User: The target is demethylmenaquinone methyltransferase / 2-methoxy-6-polyprenyl-1,4-benzoquinol methylase from Bacillota, possibly a single domain.

Target sequence: MAELLMKNIKAIACDRLAVQSMDHMNNGAGCHHPARVLNGCEGKSDWDTGLNDSGDTWKEKVAAFFDHMAPGWDVRLVTNDAKINLILDSAGVKEHTVVLDVACGTGVLFPFFLERNAAHVIGVDISPQMALIAAQKHLDPRIEVICGDIETIPVRRLCDCCVIYNAFPHFEDPQRLIARLLQWLKPEGRLTIAHSMSLEALRRHHAGHARHISREMLSADEMAEMLAPWFTVDTKISDDEKYIVSGGRSTR

Starting nanobody, numbered sequentially: QVQLQESGGGLVQAGGSLRLSCAASGTDFRLSSSGWYRQAPGKERELVAGINAFGRTNYADSVKGRFTISRDNAKNTVYLQMNSLKPEDTAVYYCAVSTSLNRLRGGEYDYWGQGTQVTVSS

Co-folded model of the target and the binder:
């Protein structure tokens, strides 16, 4: 039940990002008919052809959506401790670890990093409202929160572990993201891409309404192939409840 | 590109006051942490005052009660009001910005100004 509520919140969030960045930011009618507009554009929009929009970048749309969703986010958030801890076991988060949490949101993972005695946590989120909530909520001096674009902000320090939790489909260019994260990782560092829901649930969510702000999620095998030039992938889990792909950086 | 421009330095007699300004472009002080550092000749650079995105401040013990850091969001500018100046306050003062929302002390700052000289005569 808790995980079903989480899935519903994320499904609504993706659909509303495409709608609210266009309607609410422009003082639209306040009526929520945006799915009909987007449905009428399928297959023929400039975005489907790869042409740039007249004003909004992918990153601007993602930031605006999560800014809108940030108030009340934690009230709607439902977590599964056992699932999170499995993800963090796969990520190798332990005592003395320096962790990079990419698209950290309001910092849902931060208490789990601290429980494992991580030495330092760097949370990054492109949404000002998410990042501000995360920083205000989590006062432990081991936690550092950055509002910004992970692809362009300065590397703060090299990390042992990088975790992307429930956020990978919101990155427009996965190859560009991975190249950037290599600059953040120690030579022996680990990258973990995880979701608290199944691949099927993720793909169903993106089938119609949200293709402008979310990419279809790769299978675990496809993700491992994407990572293979730089990582030795030793964890691939993709079942009815979760998705985890994790690998250590190849030392050559 | 983040750029920081300090101003307001100069020569002042002991007991006097100065106000330093740091105007920023390419970053928003509402979404960053900023601070003032100083470096006297032959000494290491030290944090004087910091202010985070939430307006929380921190001061070096040597300046508590005499210096005040503040922020003007409309001008995207951070200030250091320096009162009751002493000859030992003589230094080059640097504005610094961290992309971290919650930095007050410790760690590295990402962007630095070129510095402004403050000289306090006895």
């Amino acid at each position: 039940m808790a995980e079903l509520l989480m899935k519903n919140i994320k499904a609504i969030a993706c659909d509303r990002l495409a709608v609210q960045s266009m309607d609410h930011m422009n003082n639209g009618a306040g009526c929520h008919h945006p799915a009909r507009v987007l449905n009428g554009c399928e297959g023929k929009s400039d975005w489907d052809t790869g042409l740039n929009d007249s004003g909004d970048t992918w990153k601007e749309k993602v930031a605006a959506f999560f800014d809108h969703m940030a108030p009340g986010w934690d009230v709607r958030l439902v977590t599964n401790d056992a699932k999170i801890n499995l993800i963090l076991d796969s990520a190798g988060v332990k005592e003395h670890t320096v962790v990079l949490d990419v698209a950290c949101g309001t910092g849902v993972l931060f208490p789990f990093f601290l429980e494992r005695n991580a030495a330092h946590v760097i949370g990054v989120d492109i949404s000002p409202q998410m990042a501000l909530i995360a920083a205000q909520k989590h006062l432990d001096p081991r936690i550092e929160v950055i509002c910004g674009d992970i692809e362009t902000i300065p590397v703060r320090r090299l990390c042992d572990c990088c975790v992307i939790y429930n956020a990978f489909p919101h990155f427009e260019d996965p190859q560009r993201l991975i190249a950037r994260l290599l600059q953040w990782l120690k030579p022996e560092g680990r990258l973990t891409i995880a979701h608290s829901m199944s691949l099927e649930a993720l793909r169903r969510h993106h089938a119609g309404h949200a293709r402008h702000i979310s990419r279809e999620m790769l299978s675990a095998d496809e993700m491992a192939e994407m990572l293979a030039p730089w990582f030795t992938v030793d964890t691939k889990i993709s079942d009815d409840e979760k998705y985890i792909v994790s690998g250590g950086r190849s030392t050559r | 590109q983040v750029q920081l421009q300090e101003s307001g330095g100069g020569l002042v007699q002991a007991g006097g006051s100065l106000r330093l300004s740091c105007a920023a472009s390419g970053t928003d002080f509402r979404l960053s942490s900023s601070g003032w550092y100083r470096q006297a000749p032959g000494k290491e650079r030290e944090l004087v005052a910091g202010i985070n995105a939430f307006g929380r401040t921190n001061y070096a013990d040597s300046v508590k009660g005499r210096f005040t850091i503040s922020r003007d969001n409309a001008k995207n500018t951070v200030y250091l009001q320096m009162n009751s100046l002493k000859p030992e306050d003589t230094a080059v003062y640097y504005c610094a910005v961290s992309t971290s929302l919650n930095r007050l002390r410790g760690g590295e700052y990402d962007y630095w100004g070129q510095g402004t000289q403050v000289t306090v005569s006895s």

Model: All structures and binding outcomes here are computed, not measured.

User: Is the nanobody's Asp110→Ser, Tyr111→Thr mutant expected to bind less well than the starting design?

Model: Yes, far weaker binding is expected. Both original CDR3 residues rest against the target's Pro154, and Asp110 forms a salt bridge with its Arg156. Neither replacement keeps a stable contact, though their individual costs are inseparable.

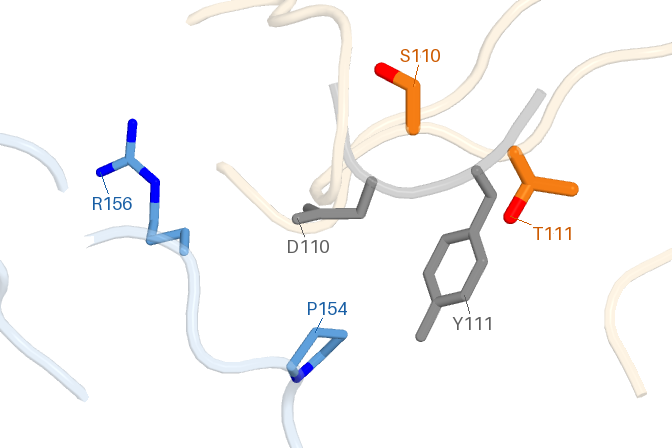
Asp110→Ser and Tyr111→Thr near Pro154 and Arg156, with old side chains gray, new ones orange and target residues blue. The close-ups each come from a single predicted structure, whose polar contacts are dashed; the discussion ignores those that don't recur across predictions.

User: Does Ser100→Asp retain less predicted affinity?

Model: Yes, much less is predicted. Ser100 lies against the target's Glu144, where aspartate probably brings repulsion. The nanobody shifts, losing hydrogen bonds from its Ser98 to target Arg156 and from its Asn102 to the backbone of target Ile143 and Val145.

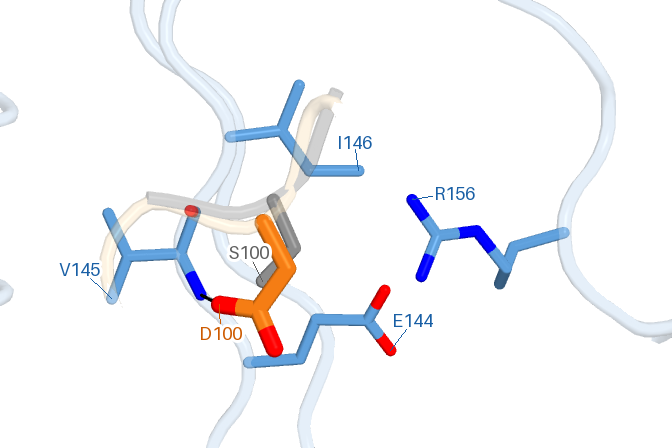
Ser100→Asp with target Glu144, Val145, Ile146 and Arg156.

User: Would Ser98→Asp, Ser100→Arg and Asp110→Tyr together hurt the modelled grip?

Model: Yes, severely, in the model. No reliable binding mode emerges, so the new contacts are unknown. The mutations replace two partners of the target's Arg156 and enlarge the residue beside its Glu144; any could be responsible.

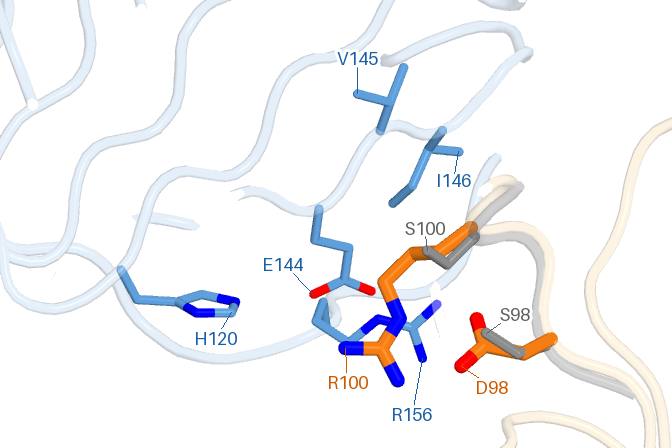
Ser100→Arg and Ser98→Asp, overlaid on the earlier pose, near target Glu144 and Arg156.

User: Is weaker binding predicted for Leu101→Phe?

Model: Yes, far weaker binding is predicted, with no dependable placement. Leu101 nestles among the target's Ala131, Leu132, Ala135, Val145 and Cys147, and pairs backbone to backbone with Val145. Phenylalanine is also hydrophobic, so the difficulty is probably size or shape.

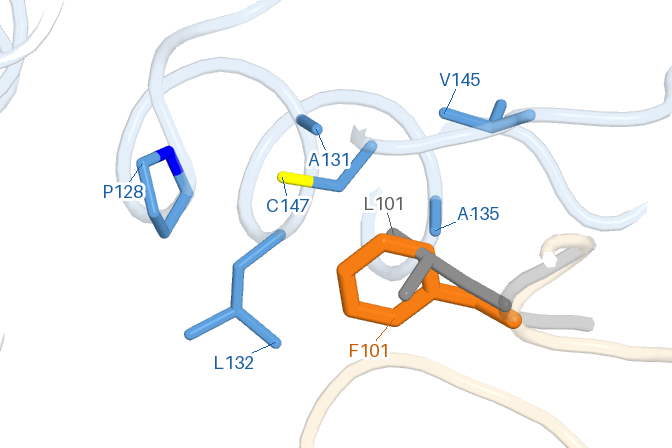
Leu101→Phe among target Ala131, Leu132, Ala135, Val145 and Cys147.

User: Does the Ser100→Arg, Tyr111→Lys mutant lose computed affinity?

Model: Yes, a large loss is predicted, and its orientation is uncertain. Arginine might seem to suit the target's Glu144, but may be too bulky, while lysine removes the ring beside target Pro154. Neither mutation can be blamed alone.

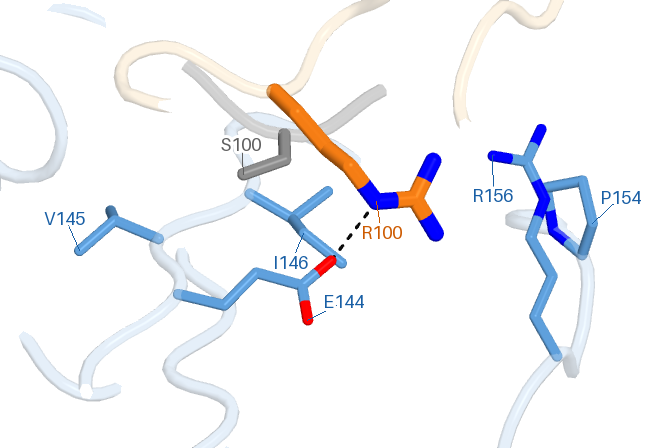
Ser100→Arg with target Glu144, Val145, Ile146, Pro154 and Arg156.

User: Would Leu31→Gln, in CDR1, be expected to loosen the hold?

Model: Yes, it is predicted to weaken binding. Leucine touches the target's helical Pro128 and Leu132; glutamine keeps only Pro128, suggesting that a polar group suits this greasy patch poorly. The nanobody's Ser100 gains a hydrogen bond to target Val145's backbone, but Leu101 stops packing there and Ser98 loses its bond to target Arg156.

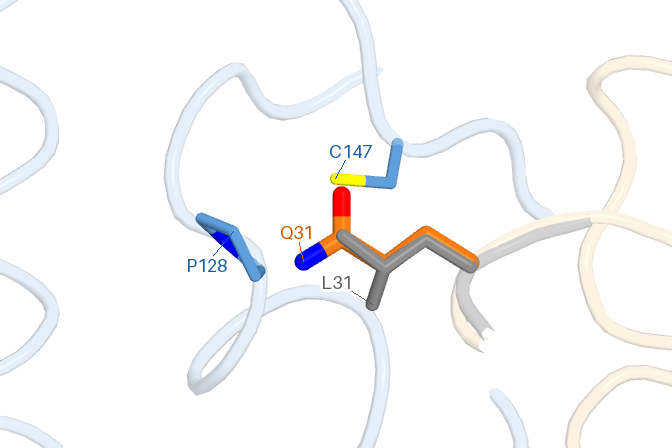
Leu31→Gln near target Pro128 and Cys147, with the old binder overlaid on the new pose.

User: Is Phe54→Gly with Leu101→Lys predicted to bind less well?

Model: Yes, far poorer binding is expected, without a credible pose. Glycine removes the CDR2 ring that covers the target's Leu132, Ala135 and Gln136, and lysine brings charge to a hydrophobic site. Either could be costly.

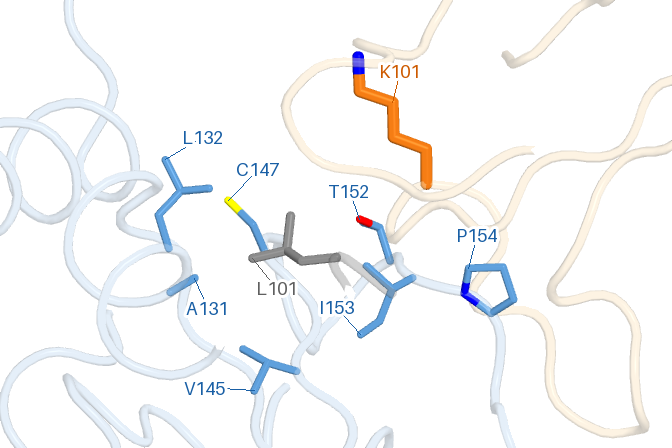
Leu101→Lys, overlaid on the earlier pose, near target Ala131, Leu132, Val145 and Cys147.

User: Does Leu31→Thr with Tyr111→Arg retain less modelled affinity?

Model: Yes, far less is predicted, and the model cannot settle on an arrangement. Threonine may be too short for the target's Pro128 and Leu132, and arginine replaces the ring beside its Pro154, but their effects are not separated.

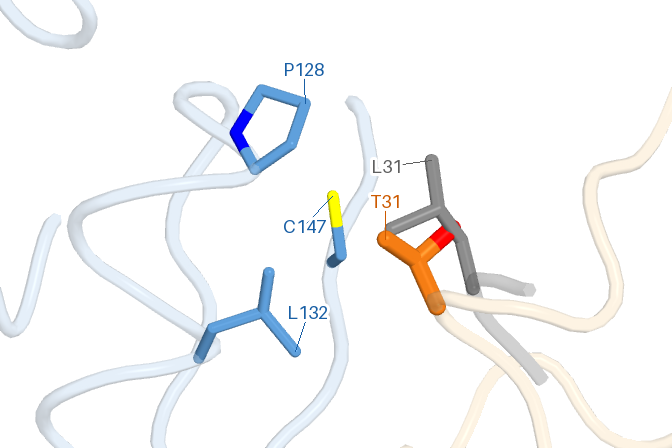
Leu31→Thr with target Pro128, Leu132 and Cys147.

User: Would Leu31→Pro be expected to hurt the grip?

Model: Yes, the predicted weakening is large. Proline maintains neither of leucine's contacts with the target helix. It is nonpolar, but probably lacks the reach and may distort CDR1.

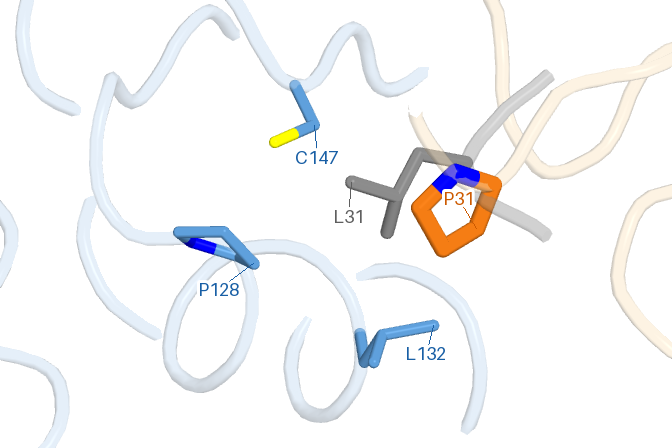
Leu31→Pro with target Pro128, Leu132 and Cys147.

User: Is poorer binding expected from Thr99→Val?

Model: No, better binding is predicted, and this mutant becomes the current lead. Threonine hydrogen-bonds to the target's Arg156, whereas the similarly shaped valine sits against its Ile146 and Pro154. That nonpolar contact apparently outweighs the lost bond.

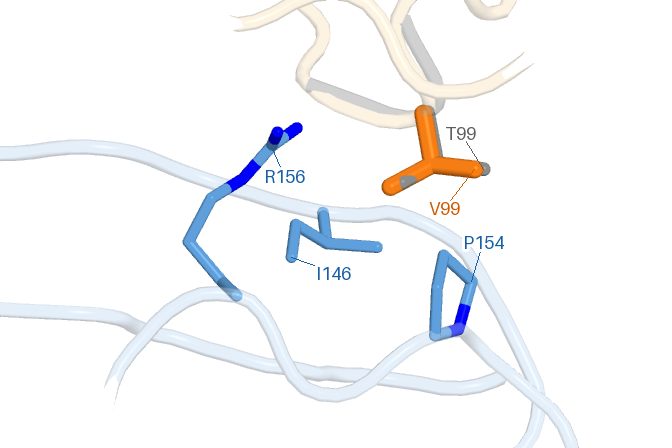
Thr99→Val near target Ile146, Pro154 and Arg156, with the old binder overlaid on the new pose.

User: Does adding Ser100→His to the current lead cost computed affinity?

Model: Yes, lower affinity is predicted. In the current lead, Ser100 hydrogen-bonds to the target's Glu144 and Arg156; histidine merely leans on Glu144. The nanobody moves, breaking bonds from its Ser98 to target Arg156 and its Asn102 to target Val145. Every replacement tried at position 100 is larger than serine, which suggests limited room.

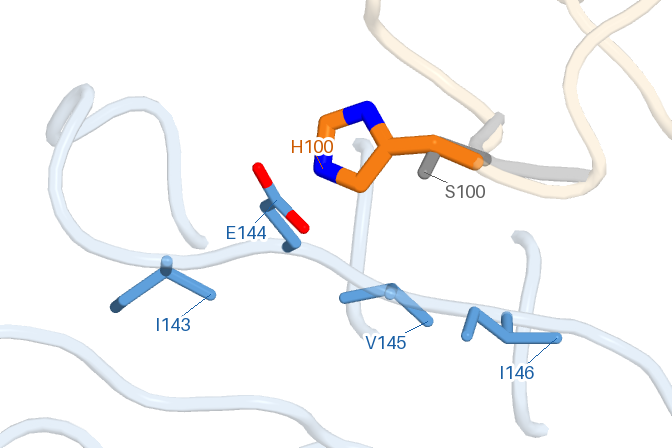
Ser100→His beside target Ile143 through Ile146, with the old binder overlaid on the new pose.

User: Would Glu108→Tyr weaken the modelled hold?

Model: No, predicted binding holds about steady, and the current lead stays. Tyrosine gives up a salt bridge with the target's Arg157 but removes a negative charge near its Glu144. It also lies against target Arg156, keeping the backbone hydrogen bond to it. These changes may cancel.

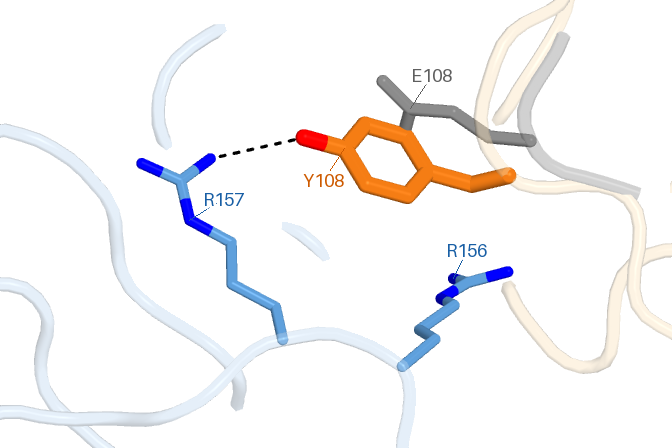
Glu108→Tyr with target Arg156 and Arg157.

User: Is Phe54→Leu with Glu108→Gln expected to bind less well?

Model: No, better binding is expected, making this the current lead. Leu54 keeps the target's Ala135 and Gln136 but leaves its Leu132. Gln108 makes much the same trade as tyrosine did, and the nanobody's Val99 now also meets target Arg156. This pair alone cannot show which mutation helps.

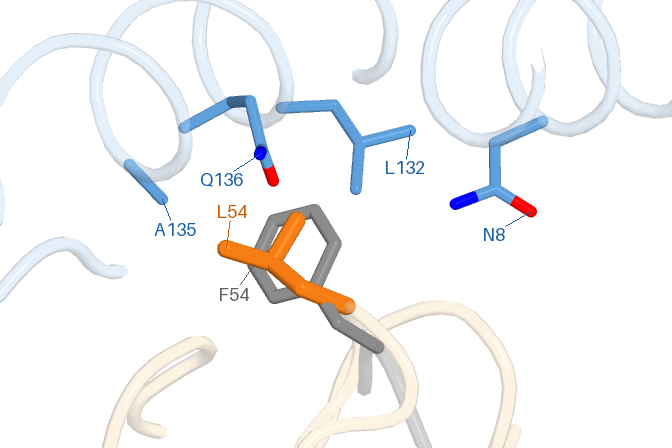
Phe54→Leu with target Asn8, Leu132, Ala135 and Gln136.

User: Does the Arg103→Tyr, Gly106→Pro, Asp110→Glu mutant retain less predicted affinity than the current lead?

Model: No, it is predicted to hold more, and all three mutations carry forward. Tyr103 stays against the target's Glu144, giving up a salt bridge but removing a positive charge near target Arg156. Glu110 preserves the contact with target Pro154 and the salt bridge with Arg156. Pro106, like glycine, makes no lasting contact, though it might stiffen CDR3. The nanobody's Gln108 gains a hydrogen bond to Arg156's backbone, while Ser100 loses its bonds to Glu144 and Arg156. No single mutation can take the credit.

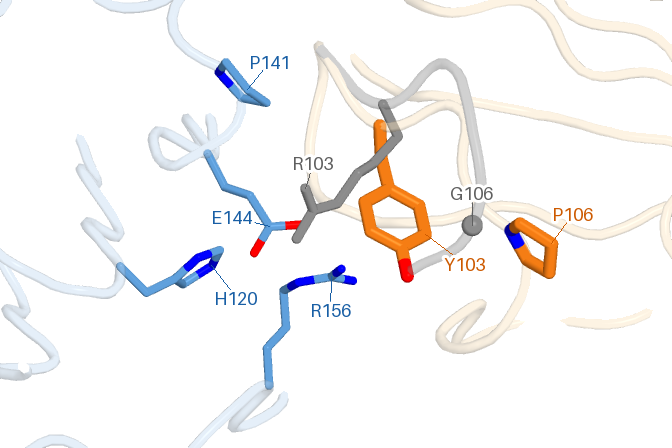
Arg103→Tyr and Gly106→Pro with target His120, Pro141, Glu144 and Arg156.

User: Would Leu31→Ile, Leu101→Gly and Gln108→Ser hurt the computed grip?

Model: Yes, greatly, in the prediction, which yields no trustworthy pose. Glycine would vacate the site around the target's Ala131 and Val145, a plausible cause. However, the residues facing its Pro128 and Arg156 change too.

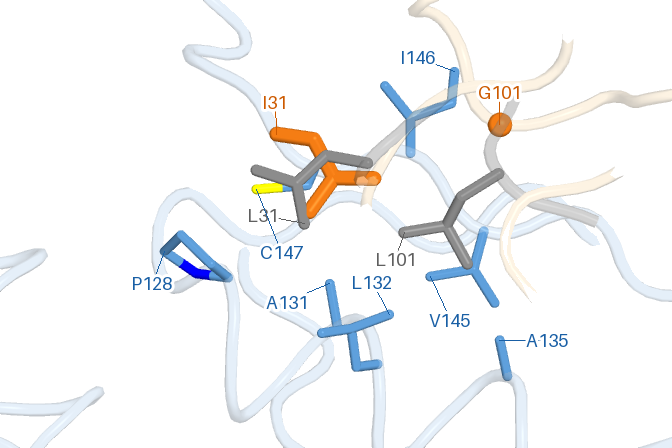
Leu101→Gly and Leu31→Ile, overlaid on the earlier pose, near target Pro128, Ala131, Leu132 and Val145.

User: Is weaker binding expected from Leu31→Ile with Leu54→Phe?

Model: Yes, weaker binding is predicted. Phe54 regains the target's Leu132, but Ile31 trades Pro128 and Leu132 for the target's Cys147. Isoleucine's different branching may fit poorly, although restoring phenylalanine could also contribute.

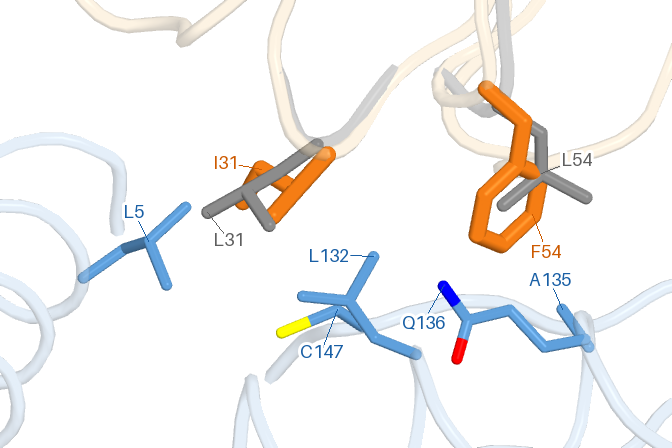
Leu54→Phe and Leu31→Ile near target Leu132, Ala135, Gln136 and Cys147, with the old binder overlaid on the new pose.

User: Which design comes out best?

Model: The current lead, carrying Phe54→Leu, Thr99→Val, Arg103→Tyr, Gly106→Pro, Glu108→Gln and Asp110→Glu. It is predicted to bind far better than the starting nanobody, with a confidently modelled interface.

Final sequence: QVQLQESGGGLVQAGGSLRLSCAASGTDFRLSSSGWYRQAPGKERELVAGINALGRTNYADSVKGRFTISRDNAKNTVYLQMNSLKPEDTAVYYCAVSVSLNYLRPGQYEYWGQGTQVTVSS

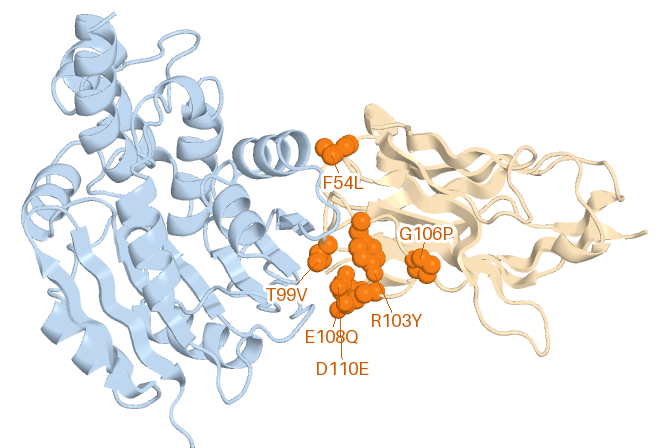
The final complex, with the target pale blue, the nanobody pale orange and side chains differing from the start as orange spheres.

User: What does this target want from a binder?

Model: The predictions favor leucines at nanobody positions 31 and 101, against the target's helix from Pro128 to Ala135, with position 54 hydrophobic too. Along the adjoining target strand, they favor keeping Leu101's backbone pairing with Val145, Asn102's hydrogen bonds to the Ile143 and Val145 backbone, and a small serine at 100.

Valine at 99 suits the target's Ile146 and Pro154. Its Arg156 is served by the nanobody's Ser98, Gln108 and an acidic residue at 110. Neutral residues at 103 and 108 appear in the best design, so salt bridges near like charges may be dispensable.

The predictions argue against bulk or negative charge at 100 and against replacing Leu31 or Leu101, even with the other nonpolar residues tried. They also discourage replacing Tyr111 or removing the charge at 110, though that evidence comes only from combined mutations.